# Tuning a nanobody against an archaeal response regulator

The target was a response regulator from Methanosarcinales, or possibly one domain of it.

Target sequence: MKVLVIEDNPQNMKLIGYVLKKYGHEVIEASGGLEGVKKAINLQPELILMDIQLPDIDGLEATRRIRKTMLNIPIIAITSYAMAGDREKVIAAGCNGYFEKPINPLAIMKDIEKVIQGRKP

Its site spanned helical stretches around K68, I91 and V115, strands carrying I76 and G97 to F99, and loop residues including L71 and N96. The binder was a 121-residue nanobody, numbered sequentially rather than by an antibody scheme.

Starting binder: QVQLVESGGGLVQAGGSLRLSCAASGFTFSTAAFRWYRQAPGKEREWVAAIIGKGGKTYYADSVKGRFTISRDNAKNTVYLQMNSLKPEDTAVYYCNVLPMEEGDFDLDYWGQGTQVTVSA

The two are predicted to dock like this:
């Protein structure tokens, strides 16, 4: 699966990327929201993992921009805190789901593949 | 099977009102996340409003805040978009979107076929 990971922390990106590649996924990396939006549109990933806390624009704004042209790509928000309303805000912005940090990339991909399996040969 | 059927669109004079309905079936209604989108001729589809989860928290795009109200009736499995003070720039096809969210924090979404709203000067 071609996965765009939008994450500004290099250690988190390295961990997520290593695990995804080890299990046969192609990883596209972006270290900021603007770069993430550009790569989503230009490279057409099959899944986006979106860190909400980004250095340039936040992940909610990045999500809204991607959704202007890419309605069917699953976008999953990743955030450090579960505050009241945070889950609803990411869903309102156009995400398909939400996972709290620290994430387990294997567990996340297992859950995602289970949901997506009915749509792909 | 998930089904969404929009209705209530039509032609209205600027300053007028319309209420759109989205009748839903095939999933648990009260826990789902519903979103309204619209697409004007020659433009990208844009988010308008959301009503999310059991608590029914509501969110609005800045362009419609104060004029549009999203609501739902769990007994009728129907989501509404009350549109007041309509402007010609509100002219669009309006789409209902749902994340059923029955089995987790991630789901794929489903779209209705849309209903046309036309606001004349």
């Amino acid at each position: 699966m071609k996965v765009l990971v939008i994450e500004d922390n290099p250690q988190n990106m390295k961990l997520i990327g290593y695990v995804l590649k080890k299990y046969g996924h192609e990883v596209i990396e972006a270290s900021g929201g603007l770069e993430g939006v550009k790569k989503a549109i230009n490279l057409q990933p099959e899944l986006i993992l979106m860190d909400i806390q980004l250095p340039d624009i936040d992940g909610l704004e990045a999500t809204r921009r991607i959704r202007k042209t890419m309605l069917n790509i699953p976008i999953i928000a990743i955030t450090s805190y579960a505050m009241a309303g945070d889950r609803e805000k990411v869903i309102a912005a156009g995400c398909n789901g939400y996972f709290e940090k620290p994430i387990n990339p294997l567990a996340i991909m297992k859950d995602i593949e289970k949901v997506i399996q009915g749509r792909k040969p | 099977q998930v089904q969404l059927v929009e209705s209530g669109g039509g032609l209205v004079q600027a300053g007028g009102s319309l209420r759109l309905s989205c009748a839903a079936s095939g999933f648990t209604f009260s826990t789902a996340a519903f979103r309204w989108y619209r697409q004007a001729p020659g433009k990208e589809r844009e988010w308008v409003a959301a009503i999310i989860g059991k608590g029914g928290k509501t969110y609005y795009a800045d362009s419609v805040k104060g004029r549009f109200t999203i609501s739902r009736d769990n007994a009728k499995n129907t989501v509404y978009l009350q549109m007041n003070s309509l402007k010609p720039e509100d002219t669009a096809v309006y789409y209902c979107n749902v994340l059923p969210m029955e089995e987790g924090d991630f789901d794929l979404d489903y779209w209705g076929q849309g209903t046309q709203v036309t606001v004349s000067a």

Nothing was measured in a laboratory: every structure and every outcome was computed. Each variant was built on, and compared with, the best design so far, called the reference.

## 1. R35S, A50Y and L108M

This variant was predicted to weaken binding sharply, and no reliable complex emerged. In the reference, R35 of CDR1 hydrogen-bonded to the backbone of target I91 and C95, A50 of CDR2 lay against target A92, and L108 of CDR3 touched target P74, V115, I116 and R119. With all these changed together, no single edit could be blamed.

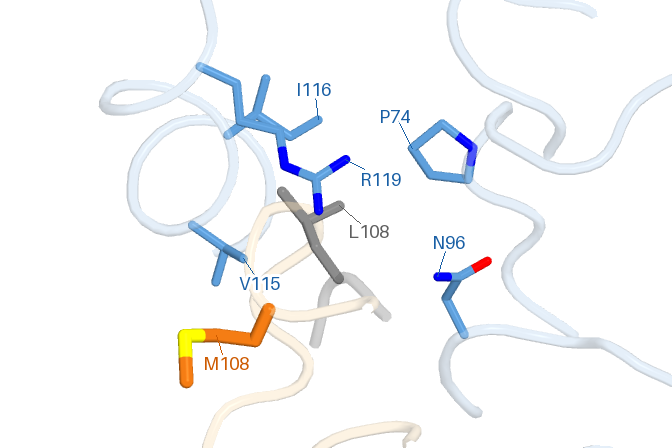
L108M overlaid on the earlier pose near target P74, V115, I116 and R119, with the old side chain gray, the new one orange and the target blue. Here and below, any dashes link polar atoms that lie close in one sampled model; a bond that most other predictions lack is treated as absent in the text.

## 2. K57I and L99F

The pair was predicted to weaken binding greatly. K57 in CDR2 had rested against target E88, and L99 in CDR3 against target I91 and N96. Lost charge or added bulk might have been responsible, but the model found no dependable arrangement to examine.

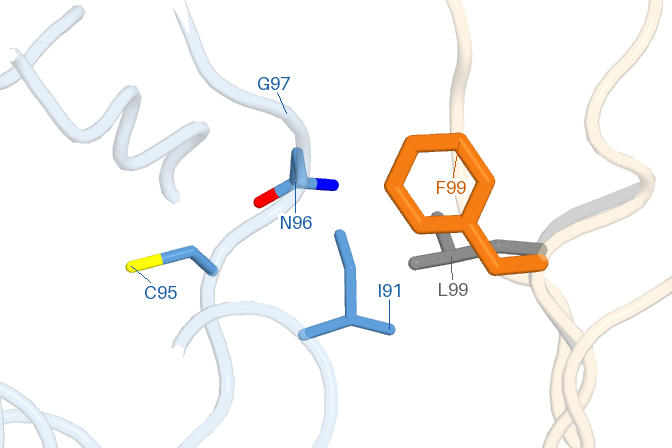
L99F overlaid on the earlier pose near target I91 and N96.

## 3. R35Y

Alone, R35Y was predicted to weaken binding severely, leaving the placement uncertain. Arginine had lain against target G94 while bonding to the backbone of I91 and C95. Its long, flexible side chain ends in several hydrogen-bond donors suited to carbonyl oxygens, an arrangement that tyrosine probably could not reproduce.

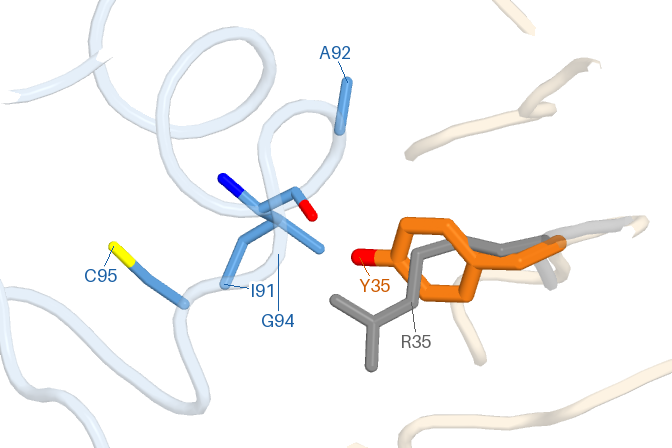
R35Y overlaid on the earlier pose near target I91, G94 and C95.

## 4. L108V

Predicted binding was essentially unchanged by L108V, and the reference stayed. The shorter valine kept contact with target R119 but no longer reached P74, V115 or I116. Those hydrophobic contacts apparently added little in this design.

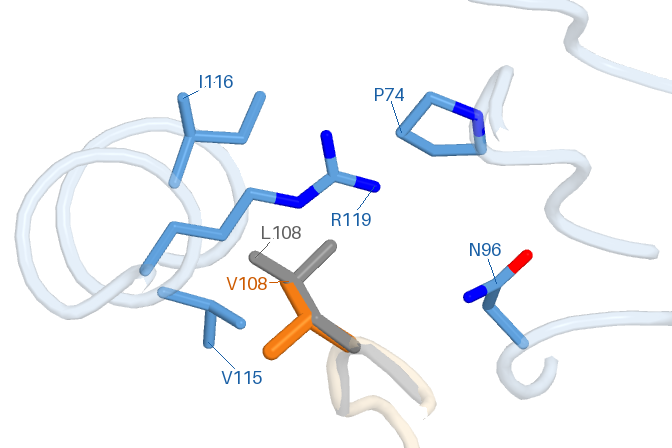
L108V beside target P74, V115, I116 and R119.

## 5. A50L

A50L was predicted to weaken binding markedly, with no trustworthy complex. Binder A50 had met target A92, one methyl group facing another. That fit probably left little room for leucine, and crowding could also have affected the tyrosine in variant 1.

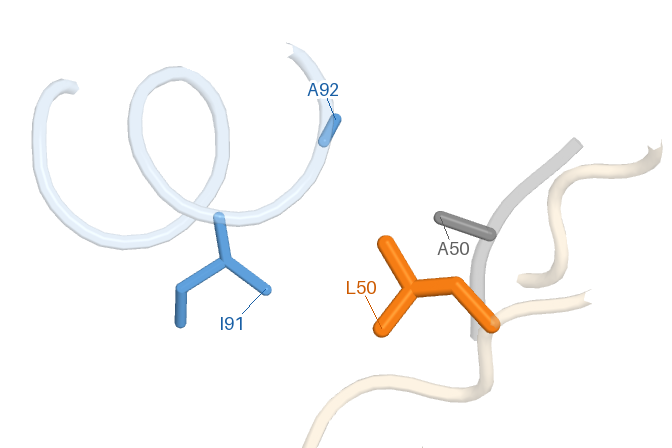
A50L beside target I91 and A92.

## 6. R35Q and D107N

Together these edits were predicted to weaken binding substantially, and the docking became uncertain. Glutamine is shorter than R35 and uncharged, so it may have missed the target backbone. D107 in CDR3 had bonded to target N96 through its own backbone, which asparagine could in principle also do. The two effects could not be separated.

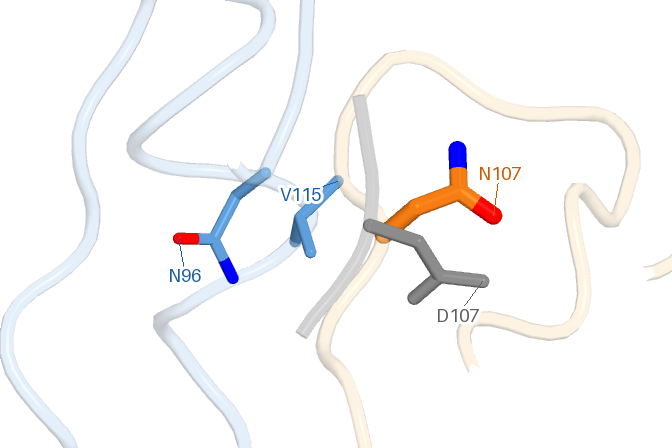
D107N overlaid on the earlier pose near target N96 and V115.

## 7. L99S, D105S and L108Q

This CDR3 variant was predicted to weaken binding by a wide margin and gave no credible structure. Both leucines became polar, possibly sacrificing packing against target I91 and V115. D105 had formed a main-chain hydrogen bond with target Y98, whose fate was unknown.

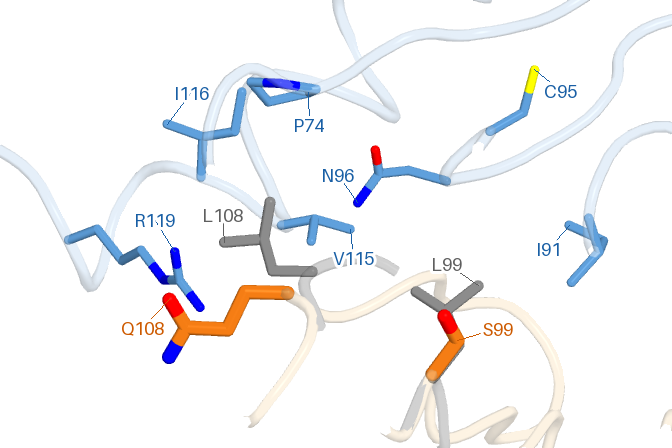
L108Q and L99S overlaid on the earlier pose near target I91, N96, V115 and I116.

## 8. Y59R, L99I and F106I

The combination was predicted to weaken binding heavily. Y59 of CDR2 had covered target E88, K89 and A92, while F106 of CDR3 occupied a largely hydrophobic patch including target I76, I112 and V115. Both rings disappeared and the branching at binder position 99 shifted, but without a settled complex the cause remained open.

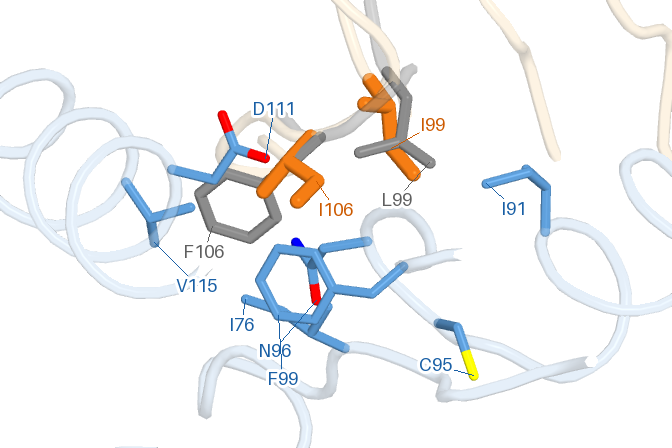
F106I and L99I among target I76, I91, N96 and V115.

## 9. D107V

D107V by itself was predicted to weaken binding drastically, with no convincing placement. The aspartate's hydrogen bonds to target N96 came from its backbone, so the contacts did not directly explain the loss. Its side chain may have supported the loop's shape or complemented nearby positive charge.

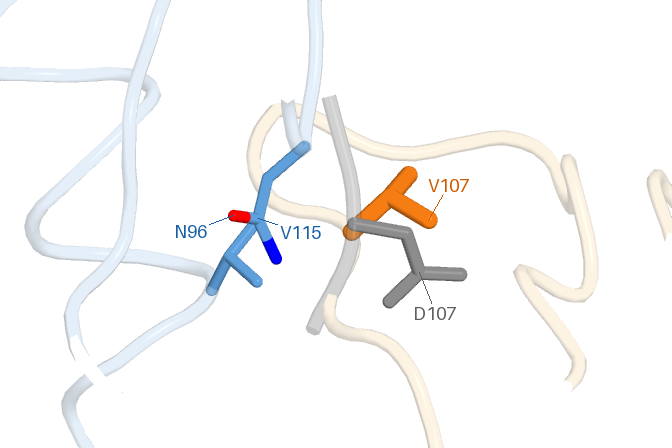
D107V overlaid on the earlier pose near target N96 and V115.

## 10. D105P

D105P was predicted to strengthen binding, and this variant became the reference. Proline retained the main-chain hydrogen bond to target Y98 and added packing against target F99. Elsewhere, binder R35 gained contact with target A92. The proline ring plausibly offered the aromatic F99 a nonpolar surface while stiffening CDR3.

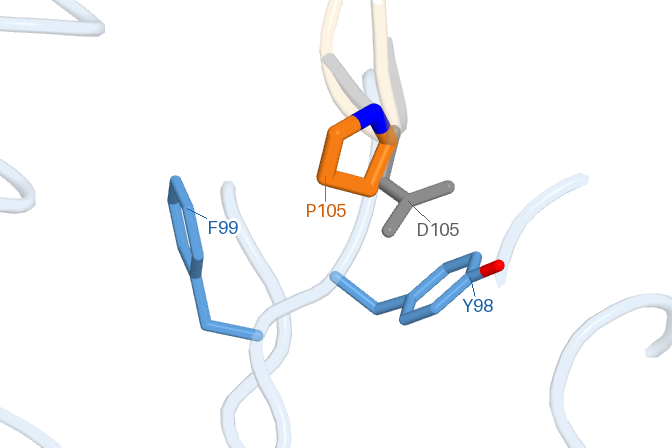
D105P beside target Y98 and F99.

## 11. Y110L

This edit was predicted to weaken binding considerably. Y110 in CDR3 had lain against target R119, whereas leucine only grazed it. An aromatic face can pair favorably with arginine's flat, charged group, which may explain why leucine was a poor substitute.

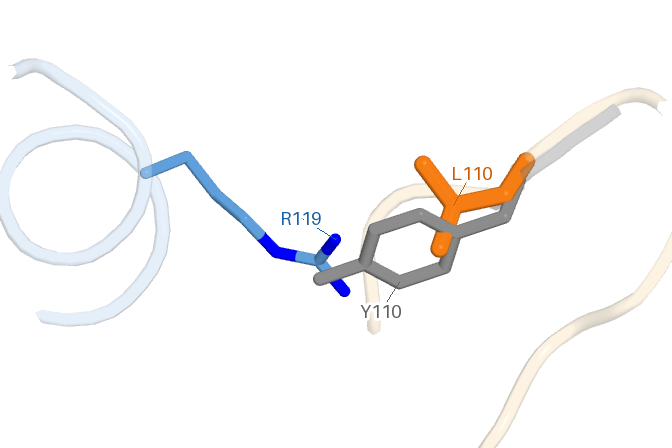
Y110L beside target R119.

## 12. A50L, L99K and F106P

These edits were predicted to weaken binding steeply, leaving the complex unresolved. A50L had already been costly alone. In addition, lysine brought charge to the binder position facing target I91, and proline removed the ring that had reached target I76, I112 and V115. Their individual costs were unknown.

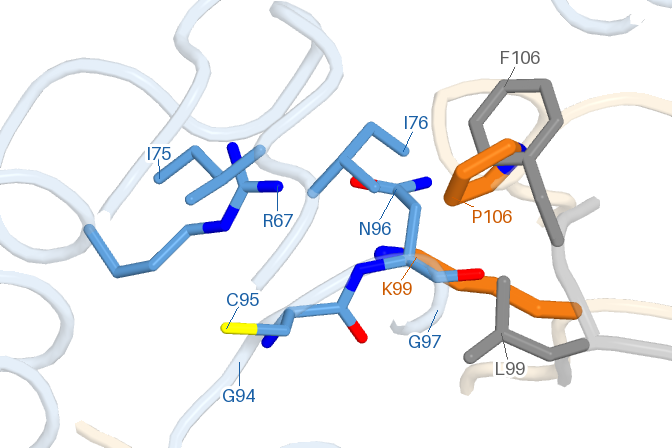
F106P and L99K overlaid on the earlier pose near target I76, C95, N96 and G97.

## 13. I52V and Y110F

The two edits were predicted to strengthen binding, and both were carried forward. In CDR2, valine kept the isoleucine's contacts with target E88 and I91 and added A92. Phenylalanine stayed against target R119, suggesting that the tyrosine hydroxyl was dispensable.

New hydrogen bonds joined binder R45, E102 and D109 to target K68, R87 and N96, respectively. Meanwhile, binder P105 lost its bond to target Y98, and binder R35 and L108 lost contact with target A92 and P74. The interface seemed to have resettled, and neither edit could take sole credit.

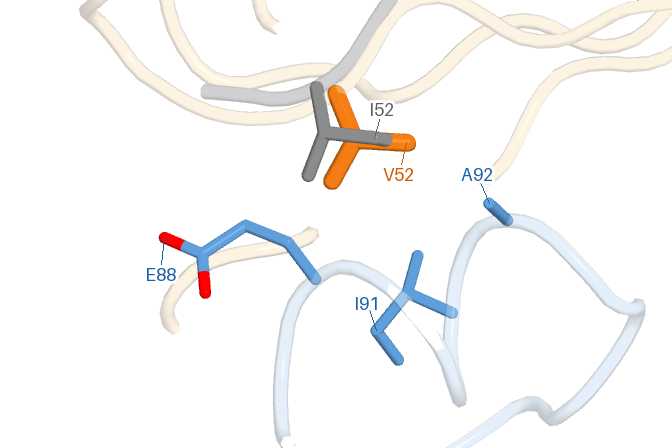
I52V beside target E88, I91 and A92.

## 14. M101E, F106M and D109N

Predicted binding strengthened with these CDR3 edits, giving a new reference. Methionine at 106 kept target I76 and I112, gave up P74, N96, V115 and I116, and reached target F99, I108 and D111. Its flexible chain may have suited that part of the patch, though the edit was never tried alone.

Binder E101 brushed target R119, where M101 had made no lasting contact. Binder N109 lost the aspartate's hydrogen bond to target N96 and touched its surroundings only lightly, while binder L108 gained contact with target V115.

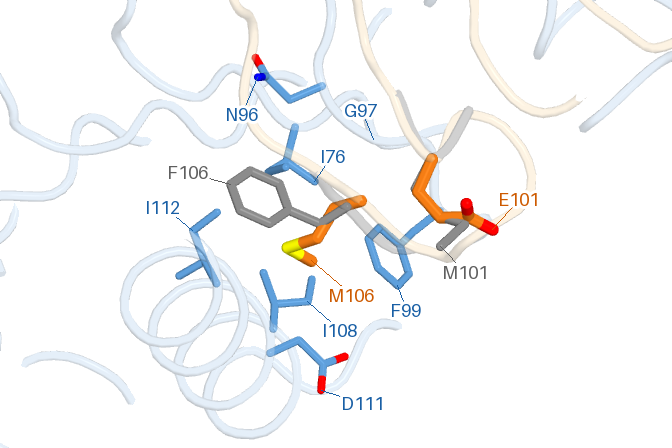
F106M and M101E, with target I76, F99, I108 and I112.

## 15. P100E, E101Y and P105D

This variant was predicted to weaken binding sharply and yielded no reliable structure. Binder P100 had packed against target R119, which E101 only skimmed, and binder P105 against target F99. Removing both prolines may have loosened CDR3, and P105D reversed an edit that had helped alone.

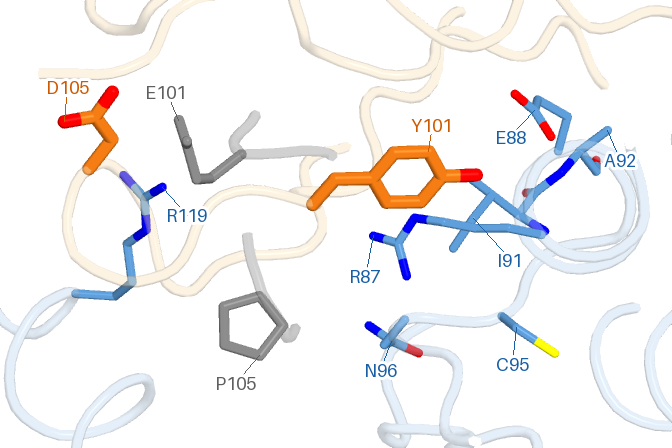
E101Y and P105D overlaid on the earlier pose near target R87, I91, N96 and R119.

## 16. V52Y, Y59H and N109Y

The set was predicted to weaken binding greatly, with the placement again in doubt. Binder V52 and Y59 had shared the target helix around E88 and A92, while N109 sat lightly near target L71 and N96. The new tyrosines may have crowded their sites, and histidine offered a smaller ring at 59.

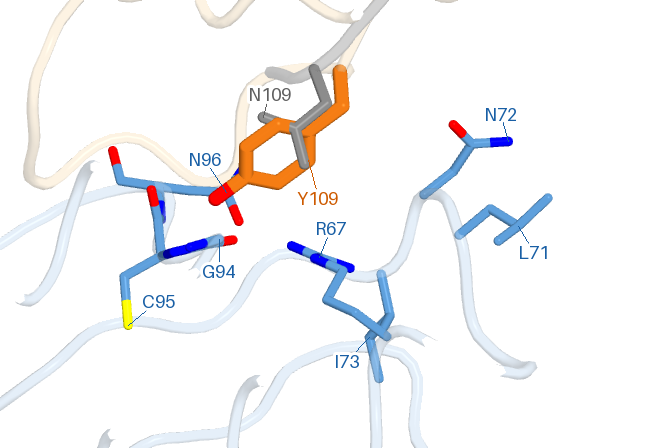
N109Y overlaid on the earlier pose near target R67, L71, N72 and N96.

## 17. D107H, L108I and F110Y

Together, these were predicted to weaken binding markedly. In this reference, D107 formed a salt bridge with target R119. Histidine lost it, along with the main-chain pairing to target N96, although one hydrogen bond to N96 survived. Isoleucine at 108 touched target G118 instead of V115, I116 and R119, and Y110 made no stable contact.

Binder P100 also left target R119, and binder E102 lost its bonds to target R87. CDR3 appeared to have slipped. Since tyrosine at 110 had served in earlier references, the lost aspartate was a likelier, though unproven, cause.

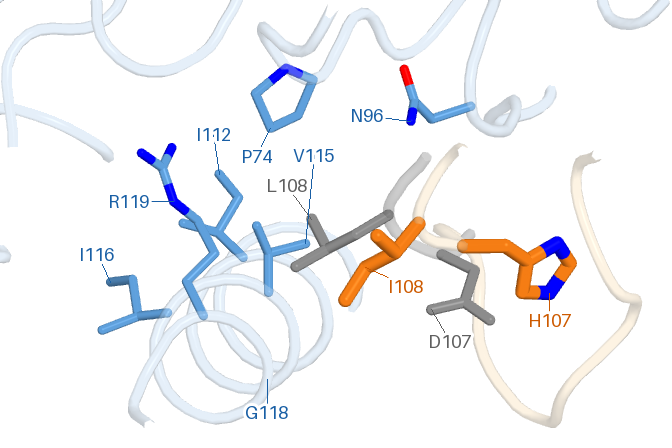
L108I and D107H near target N96, V115, G118 and R119.

## 18. N109F

N109F was predicted to weaken binding substantially. Phenylalanine packed against target R67, L71, N72 and N96, which asparagine had only brushed, and binder M106 gained target V115. However, binder R45 lost its backbone bond to target K68, and binder W47 and V52 lost contact with target A92 and I91. The ring may have wedged the surfaces apart, as tyrosine might have in variant 16.

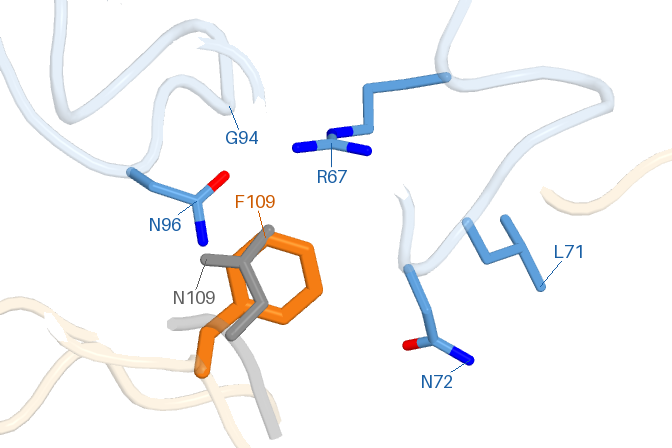
N109F beside target R67, L71, N72 and N96.

## The resulting design

Variant 14 was the best overall, carrying I52V, M101E, D105P, F106M, D109N and Y110F. It was predicted to bind far more strongly than the starting design, with a confidently modelled interface.

Final binder: QVQLVESGGGLVQAGGSLRLSCAASGFTFSTAAFRWYRQAPGKEREWVAAIVGKGGKTYYADSVKGRFTISRDNAKNTVYLQMNSLKPEDTAVYYCNVLPEEEGPMDLNFWGQGTQVTVSA

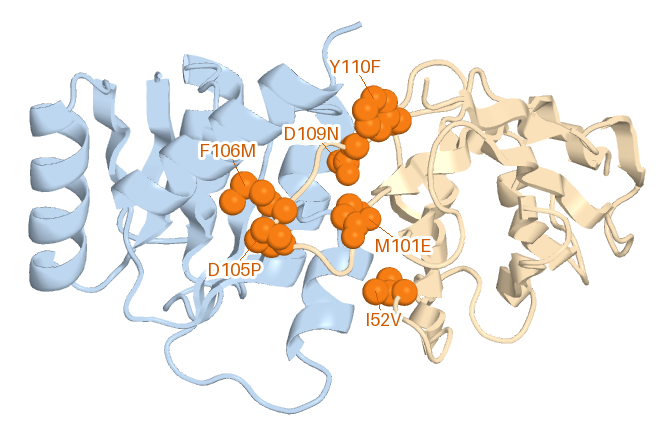
The final complex, with the target pale blue, the binder pale orange and the side chains changed from the start shown as orange spheres.

## What this target wants

Against the target helix bearing I91 and A92, the predictions favored arginine at binder position 35 to reach the backbone, and a small alanine at 50. Binder V52, Y59 and L99 supplied nearby packing, though none was tested alone. Framework residues E44, R45, W47 and W111 extended the interface across target R64 to N72 and were never edited.

In CDR3, the predictions favored proline at 105 against target F99, and aspartate at 107 pairing with target N96 and R119. They also favored an aromatic ring at 110 against R119. The best design placed a flexible hydrophobic methionine at 106 and used E102 to pair with target R87, while position 108 tolerated leucine or valine in the starting design.

The predictions argued against replacing R35 or D107, enlarging A50, removing the ring at 110, or putting a bulky aromatic in place of the small polar residue at 109. Added local packing was not favored when it came with lost contacts elsewhere.